The binder covers a mostly helical, acidic face of a bacterial type IV restriction endonuclease Mrr domain-containing protein, where glutamates surround a small hydrophobic patch.

Target sequence: MLPSGEATPDELLRSSHRAIGDALAADLLARVRDASPLFFEELIVELLIGMGYGGTSENAGKAIGKSGDDGVDGVIDQDPLGVDQIYVQAKRNREGNNIGAGAIRDFFGALNLKKAQKGIFFTTASFTSSAIQTAENLGIRIVLIDGQRLAELMLRYNIGCEDEEILHLKKVDEEFFER

The starting design, a 69-residue minibinder: MKNEFEQFLEMPDEELEGLLEAAEARFEADPSAANIGGRVFLLILERAAQAKGNERLRRAVKRVLEKWR

Folding the sequences together gives this model.
């Protein structure tokens, strides 16, 4: 047992793993911001497929298209039968050029016009506090994914990164020793 | 329900090679097929090849992606 006031090896391992992941997520996000608009479109479609949305790459690719200068939007299926549909919008913004309440209201209007049941809004930047408040006031069916969260999803689904090493943590098999 | 990546992971490498050949033939016959959907299909195939440790297939997919930018 380590002395009082010092992190245990377990605490150090877990905190270091988080720090490595955070640094990688920041690197991925910077690369996404510097990539082409086409790359961004492909990334969003690939990520949605990896998370289980949109069905096949062909169908999701038809459904998601360019929106403005640095964005994409479209309606995708949540389930194979298309009973539930999700309106997706993604905007590639420079750091600090955050998404405000007006964009959220426009997103909600588009979601309703397209008759989707849920919405996901991705950005490579952040949402202002007013944007978050607006989304909360409009309903529980809008999910806001900022740049940090986008990069974390990329890590989780191995989009833009790959496993380098897998470490297996072990514990005592207490039943073995109580027999 | 398995998504395309999970489906590709379960396929024999020979079948994945066939998918690449079919996609390339499709792009040659109709370049408009190299749209977002067609390219994401290959991106998912590339990731599956990587996960399976098939570097030869991964590089082959990457060459097709570069050809049809």
């Amino acid at each position: 047992m380590l002395p009082s006031g010092e992190a245990t090896p377990d605490e150090l391992l877990r905190s270091s793993h988080r720090a490595i992941g955070d640094a990688l997520a920041a690197d991925l996000l910077a690369r996404v911001r510097d990539a082409s608009p086409l790359f961004f479109e492909e990334l969003i479609v690939e990520l949605l497929i990896g998370m289980g949305y949109g069905g096949t790459s062909e169908n999701a690719g038809k459904a998601i298209g360019k929106s403005g200068d640095d964005g994409v939007d479209g309606v995708i299926d949540q389930d194979p039968l298309g009973v539930d549909q999700i309106y997706v919008q993604a905007k590639r913004n420079r750091e600090g050029n955050n998404i405000g309440a007006g964009a959220i209201r426009d997103f909600f209007g588009a979601l309703n016009l397209k008759k989707a049941q849920k919405g996901i809004f991705f950005t490579t930047a952040s949402f202002t506090s007013s944007a978050i408040q607006t989304a909360e006031n409009l309903g529980i069916r809008i999910v806001l994914i900022d740049g940090q969260r986008l990069a974390e999803l990329m890590l989780r689904y191995n989009i833009g990164c790959e496993d380098e090493e897998i470490l297996h943590l072990k514990k005592v098999d207490e039943e073995f020793f109580e027999r | 329900m398995k998504n395309e990546f999970e489906q590709f992971l379960e396929m024999p490498d020979e079948e994945l090679e066939g998918l690449l050949e079919a996609a390339e033939a499709r792009f040659e016959a109709d370049p408009s097929a190299a749209n977002i959907g067609g390219r994401v299909f290959l991106l998912i195939l590339e990731r599956a090849a990587q996960a399976k440790g098939n570097e030869r297939l991964r590089r082959a997919v990457k060459r097709v992606l570069e050809k049809w930018r």

All structures and outcomes here are computed, with no affinity measurements behind them.

The binder's third helix lays Ile36, Val40 and Ile44 across target Val45 and Ile49, while its Arg39, Arg47 and Gln50 meet target Glu42, Glu46 and Glu162, respectively. Each mutant is compared with the parent sequence, the best design up to that point.

Relative to the parent sequence, E4R/R47G makes a far poorer predicted binder. In the parent, binder Glu4 rests against target Thr56 and Ser57 and hydrogen-bonds to the serine, while binder Arg47 forms a salt bridge with target Glu46. The mutant cannot be placed reliably. Either swap could be responsible: one reverses a charge, and the other removes an ion pair and probably loosens the helix.

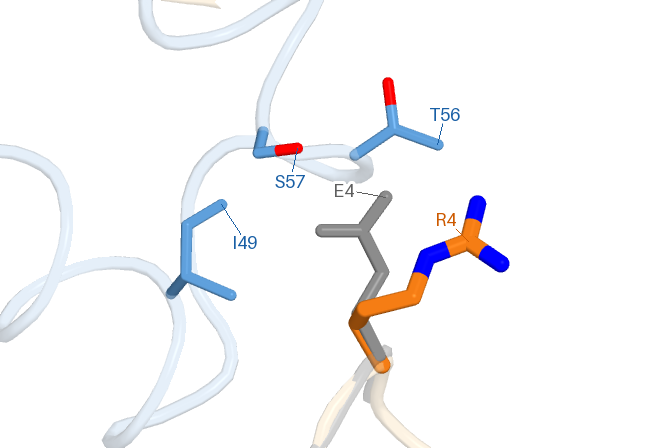
E4R overlaid on the parent's pose near target Ile49, Thr56 and Ser57, with the old side chain gray, the new one orange and target residues blue. Throughout, dashed lines are the polar contacts of just the one model drawn; a bond that most other predictions lack is treated as absent in the text.

The predicted effect of I36V/F41K on affinity is beneficial. Binder Ile36 lies against target Glu41, Val45 and Gly61; valine trades Gly61 for Glu42. Binder Lys41 only grazes target Ser57, as the phenylalanine does, though its charge may suit the acidic surroundings. Their contributions cannot be separated, and both swaps enter the parent sequence.

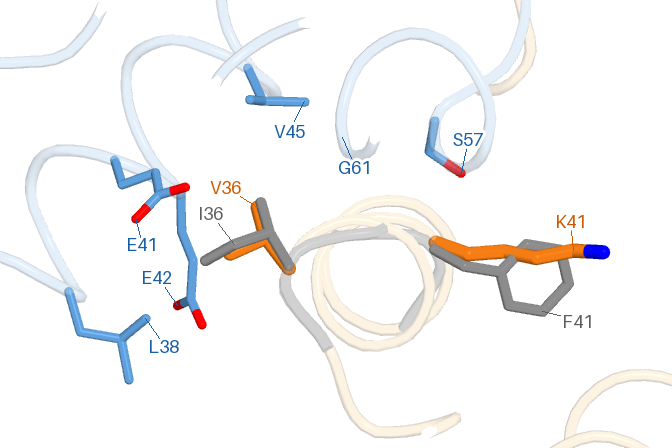
I36V/F41K beside target Glu41, Glu42, Val45, Ser57 and Gly61.

For R26K/Q50R, the model expects binding to hold. Binder Lys26, in the second helix, turns a glancing contact with target Glu58 into a salt bridge, and binder Arg50 replaces a hydrogen bond to target Glu162 with another. Exposed ion pairs may barely repay the cost of shedding water. The parent stays.

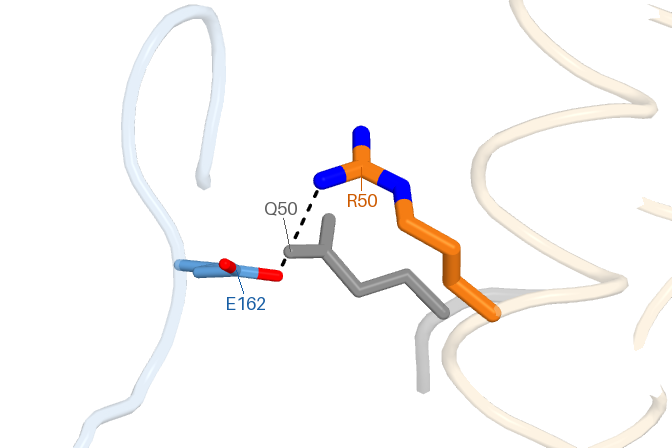
Q50R beside target Glu162.

If G37S/I44N is introduced, binding is predicted to weaken sharply. Binder Gly37 sits just off target Ser57, Glu58 and Gly61, and binder Ile44 leans on target Ile49. No dependable pose emerges, perhaps because serine crowds a close approach or asparagine puts a polar amide against hydrocarbon.

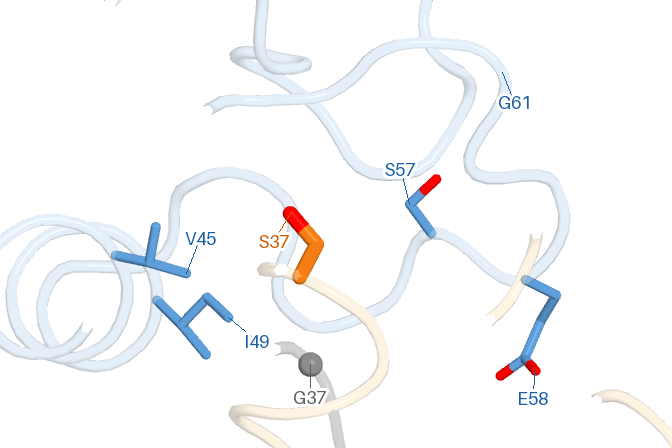
G37S near target Ser57, Glu58 and Gly61.

The computed verdict on R26K/N35D/L43R/Q50R is improved binding. Binder position 43 gives up leucine's contact with target Glu42 for a salt bridge to target Glu46, and binder Arg50 pairs with target Glu162. Binder Lys26 only brushes the target, and loop position 35 stays clear of it. Since R26K/Q50R alone is neutral, the gain seems to need L43R, N35D or both. All four are kept.

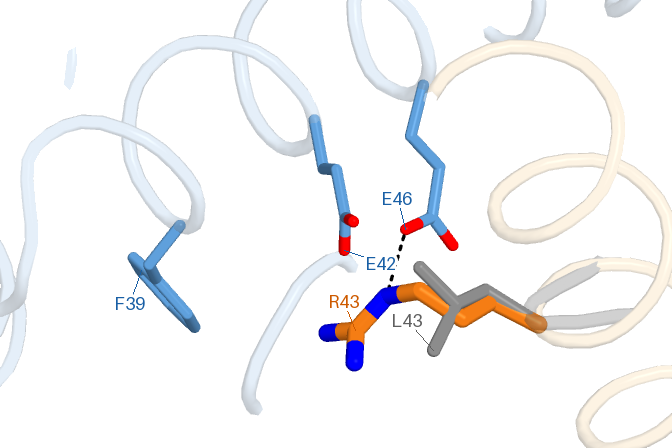
L43R near target Phe39, Glu42 and Glu46.

Against this new parent, V36A/R50E makes a much poorer binder in the prediction. Binder Ala36 keeps target Glu41 but no longer reaches Glu42 or Val45. Binder Glu50 puts a negative charge beside target Glu162, where arginine forms a salt bridge. Lost packing and repulsion probably both count.

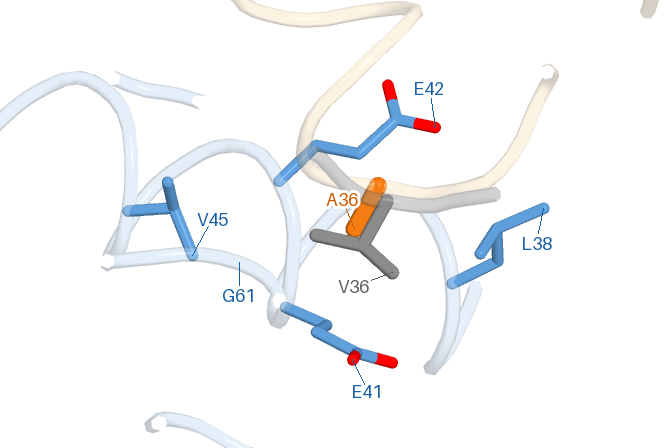
V36A beside target Glu41, Glu42 and Val45.

The expected effect of V36I/R43L, two reversions, is strongly detrimental. Binder Ile36 loses valine's contact with target Val45, and binder Leu43 returns to target Glu42, giving up the bridge to Glu46. Binder Arg47 also loses a hydrogen bond that the parent makes to the backbone of target Tyr157.

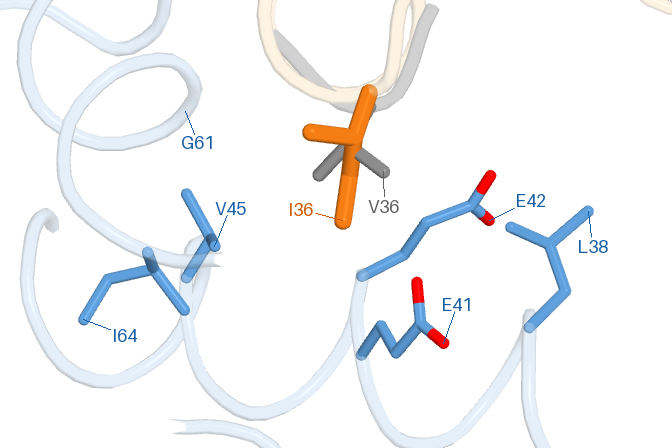
V36I near target Glu41, Glu42, Val45 and Ile64.

With V36I/L45M, the model expects binding to fall. Binder Ile36 touches the same target residues as valine here, and binder position 45 has no lasting contact either way. Yet binder Arg43 loses target Glu46, and binder Arg47 loses target Tyr157. Both mutants restoring isoleucine fare worse, suggesting that valine fits better, though neither isolates the swap.

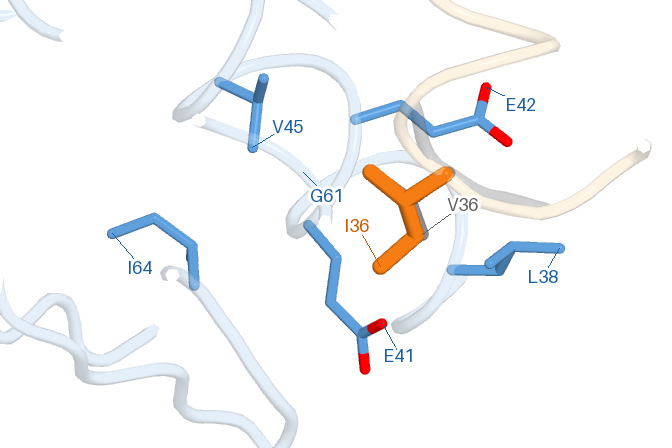
V36I with target Leu38, Glu41, Glu42 and Val45.

Introducing I44L/R47Y should weaken binding, according to the model. Binder Leu44 only skims target Ile49, where isoleucine packs against it. Binder Tyr47 hydrogen-bonds to target Glu46 but lacks arginine's charge and its bonds to the backbone of target Tyr157 and Asn158. The bridge from binder Arg43 also disappears.

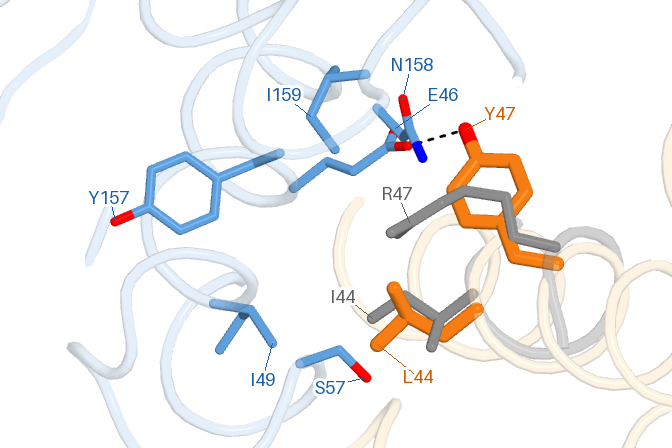
I44L/R47Y near target Glu46, Ile49, Tyr157 and Asn158.

The predicted verdict on V40A/R43T is greatly reduced binding. Binder Val40 sits centrally, among target Glu42, Val45, Glu46 and Ser57, and binder Arg43 pairs with that same Glu46. The mutant has no trustworthy pose; plausibly alanine leaves a hollow, while threonine has neither arginine's reach nor its charge.

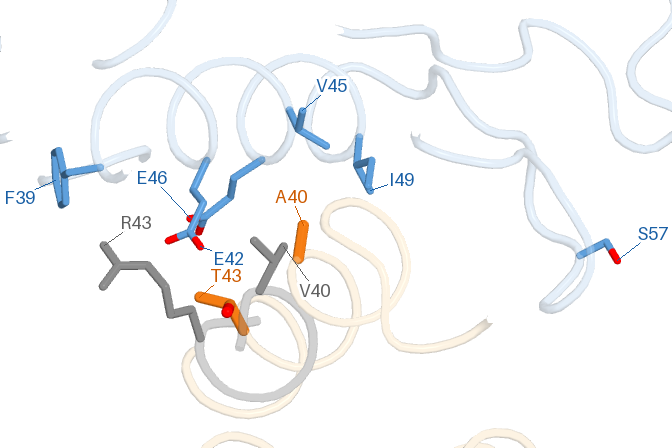
V40A/R43T facing target Glu42, Val45, Glu46 and Ser57.

Relative to the parent, E46L/V61I makes a better predicted binder. Neither binder position, in the third and fourth helices respectively, holds a contact with the target before or after. Elsewhere, binder Lys41 settles against target Glu58 and binder Ile44 against target Glu46, while the Arg43 bridge and the bond from Arg47 to target Tyr157 are lost. These contacts do not explain the gain; a steadier fold or less negative charge might. Both swaps are carried forward.

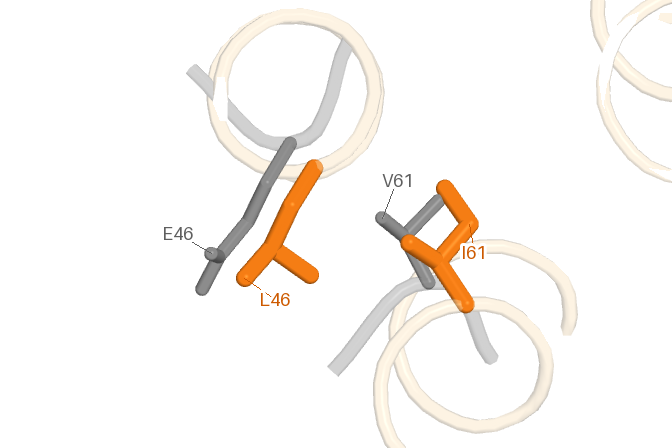
E46L/V61I, with no target residue close enough to be drawn.

The computed effect of E4D/R43S/R47Q/R50Y is severely detrimental. Binder Glu4, which bonds to target Ser57, is shortened, and three arginines go: Arg47 and Arg50 bridge to target Glu46 and Glu162 in the parent, whereas Arg43 now makes only marginal contact. The pose becomes uncertain, plausibly through lost charge complementarity.

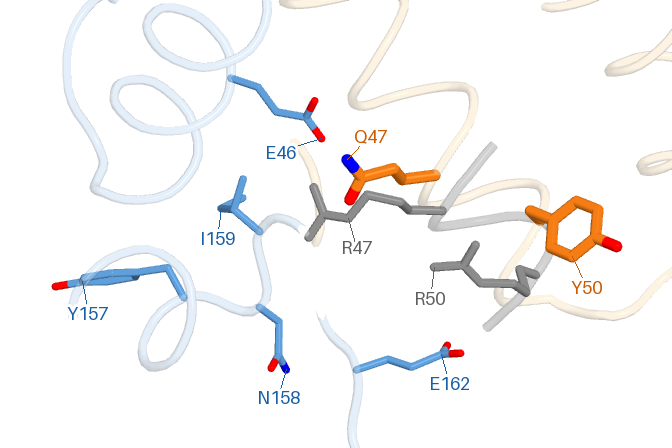
R47Q/R50Y overlaid on the parent's pose near target Glu46, Asn158 and Glu162.

For N3V/E4K/R39K/V40F, the model expects binding to fall steeply. The swaps remove binder Asn3, which hydrogen-bonds to the backbone of target Gly50, reverse the charge at binder Glu4, alter the partner of target Glu42, and put a bulky ring at the central valine. With no reliable pose, no single swap can be blamed.

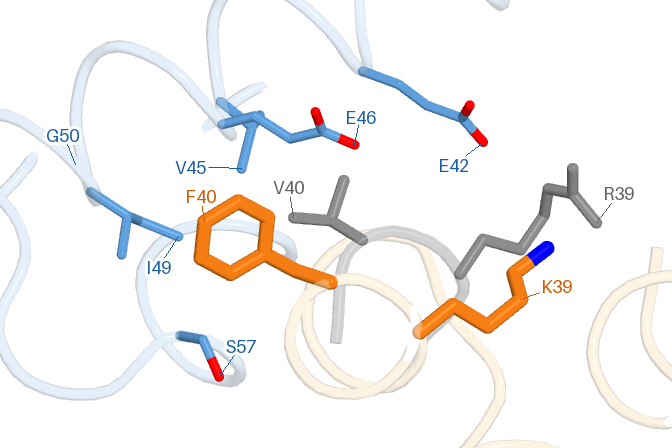
R39K/V40F near target Glu42, Val45, Glu46 and Ser57.

If G38N/R47H is introduced, predicted binding weakens. Binder position 38 grazes target Glu58 either way. Binder His47, shorter and mostly neutral, offers target Glu46 a hydrogen bond instead of a salt bridge and misses the backbone of target Asn158. Packing by binder Lys41 and Ile44 also slips.

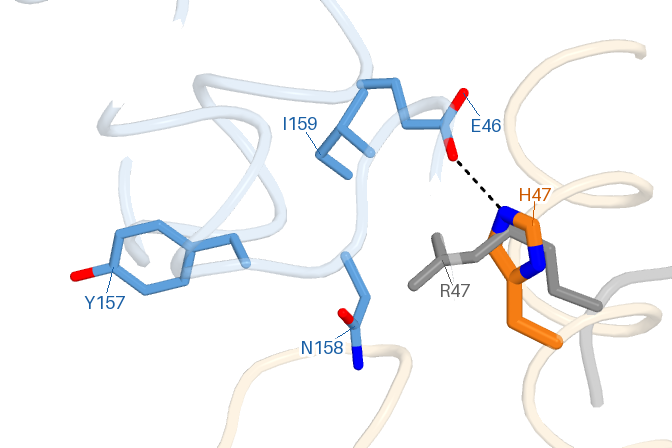
R47H beside target Glu46, Tyr157 and Asn158.

The modelled verdict on N3Q/R47S is much reduced binding. Binder Gln3 preserves the hydrogen bond to target Gly50, but binder Ser47 loses both target Glu46 and Asn158, and binder Ile44 comes away from that glutamate. The missing arginine is the likelier cause.

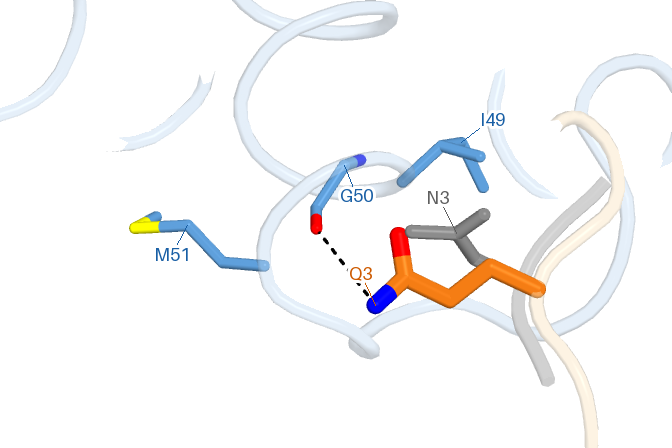
N3Q beside target Ile49, Gly50 and Met51.

The best design overall carries R26K/N35D/I36V/F41K/L43R/E46L/Q50R/V61I. It has a confidently modelled interface and is predicted to bind far better than the starting design.

Its sequence: MKNEFEQFLEMPDEELEGLLEAAEAKFEADPSAADVGGRVKLRILLRAARAKGNERLRRAIKRVLEKWR

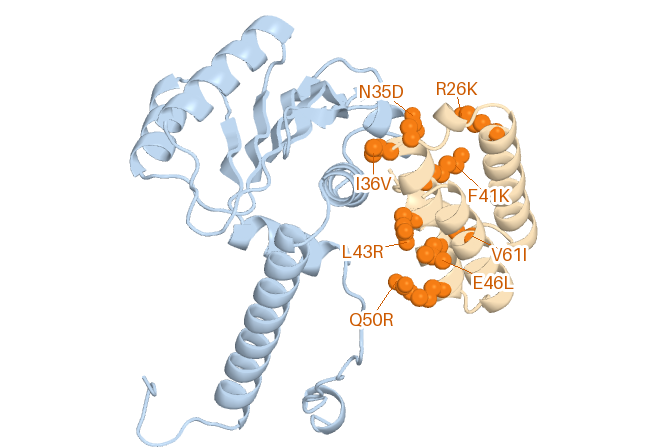
The final complex, target pale blue and binder pale orange, with side chains that differ from the start as orange spheres.

The predictions favor compact, branched hydrophobic side chains along the binder's third helix: valines at 36 and 40 over target Val45, and isoleucine at 44, with glycine retained at 37. Around them they favor long, positive side chains, with binder Arg39, Arg47, Arg50 and Lys26 pairing with target Glu42, Glu46, Glu162 and Glu58, respectively. Arg47 also bonds to the target's backbone, and every mutant replacing it fares worse. Binder Arg43 is worth keeping, although its bridge comes and goes, as are the hydrogen bonds from binder Asn3 and Glu4 to target Gly50 and Ser57.

Because the swaps come in groups, the cautions are inferences: avoid shrinking or enlarging the central valines, making position 44 polar, stripping the arginines, or setting an acid against the target's glutamates.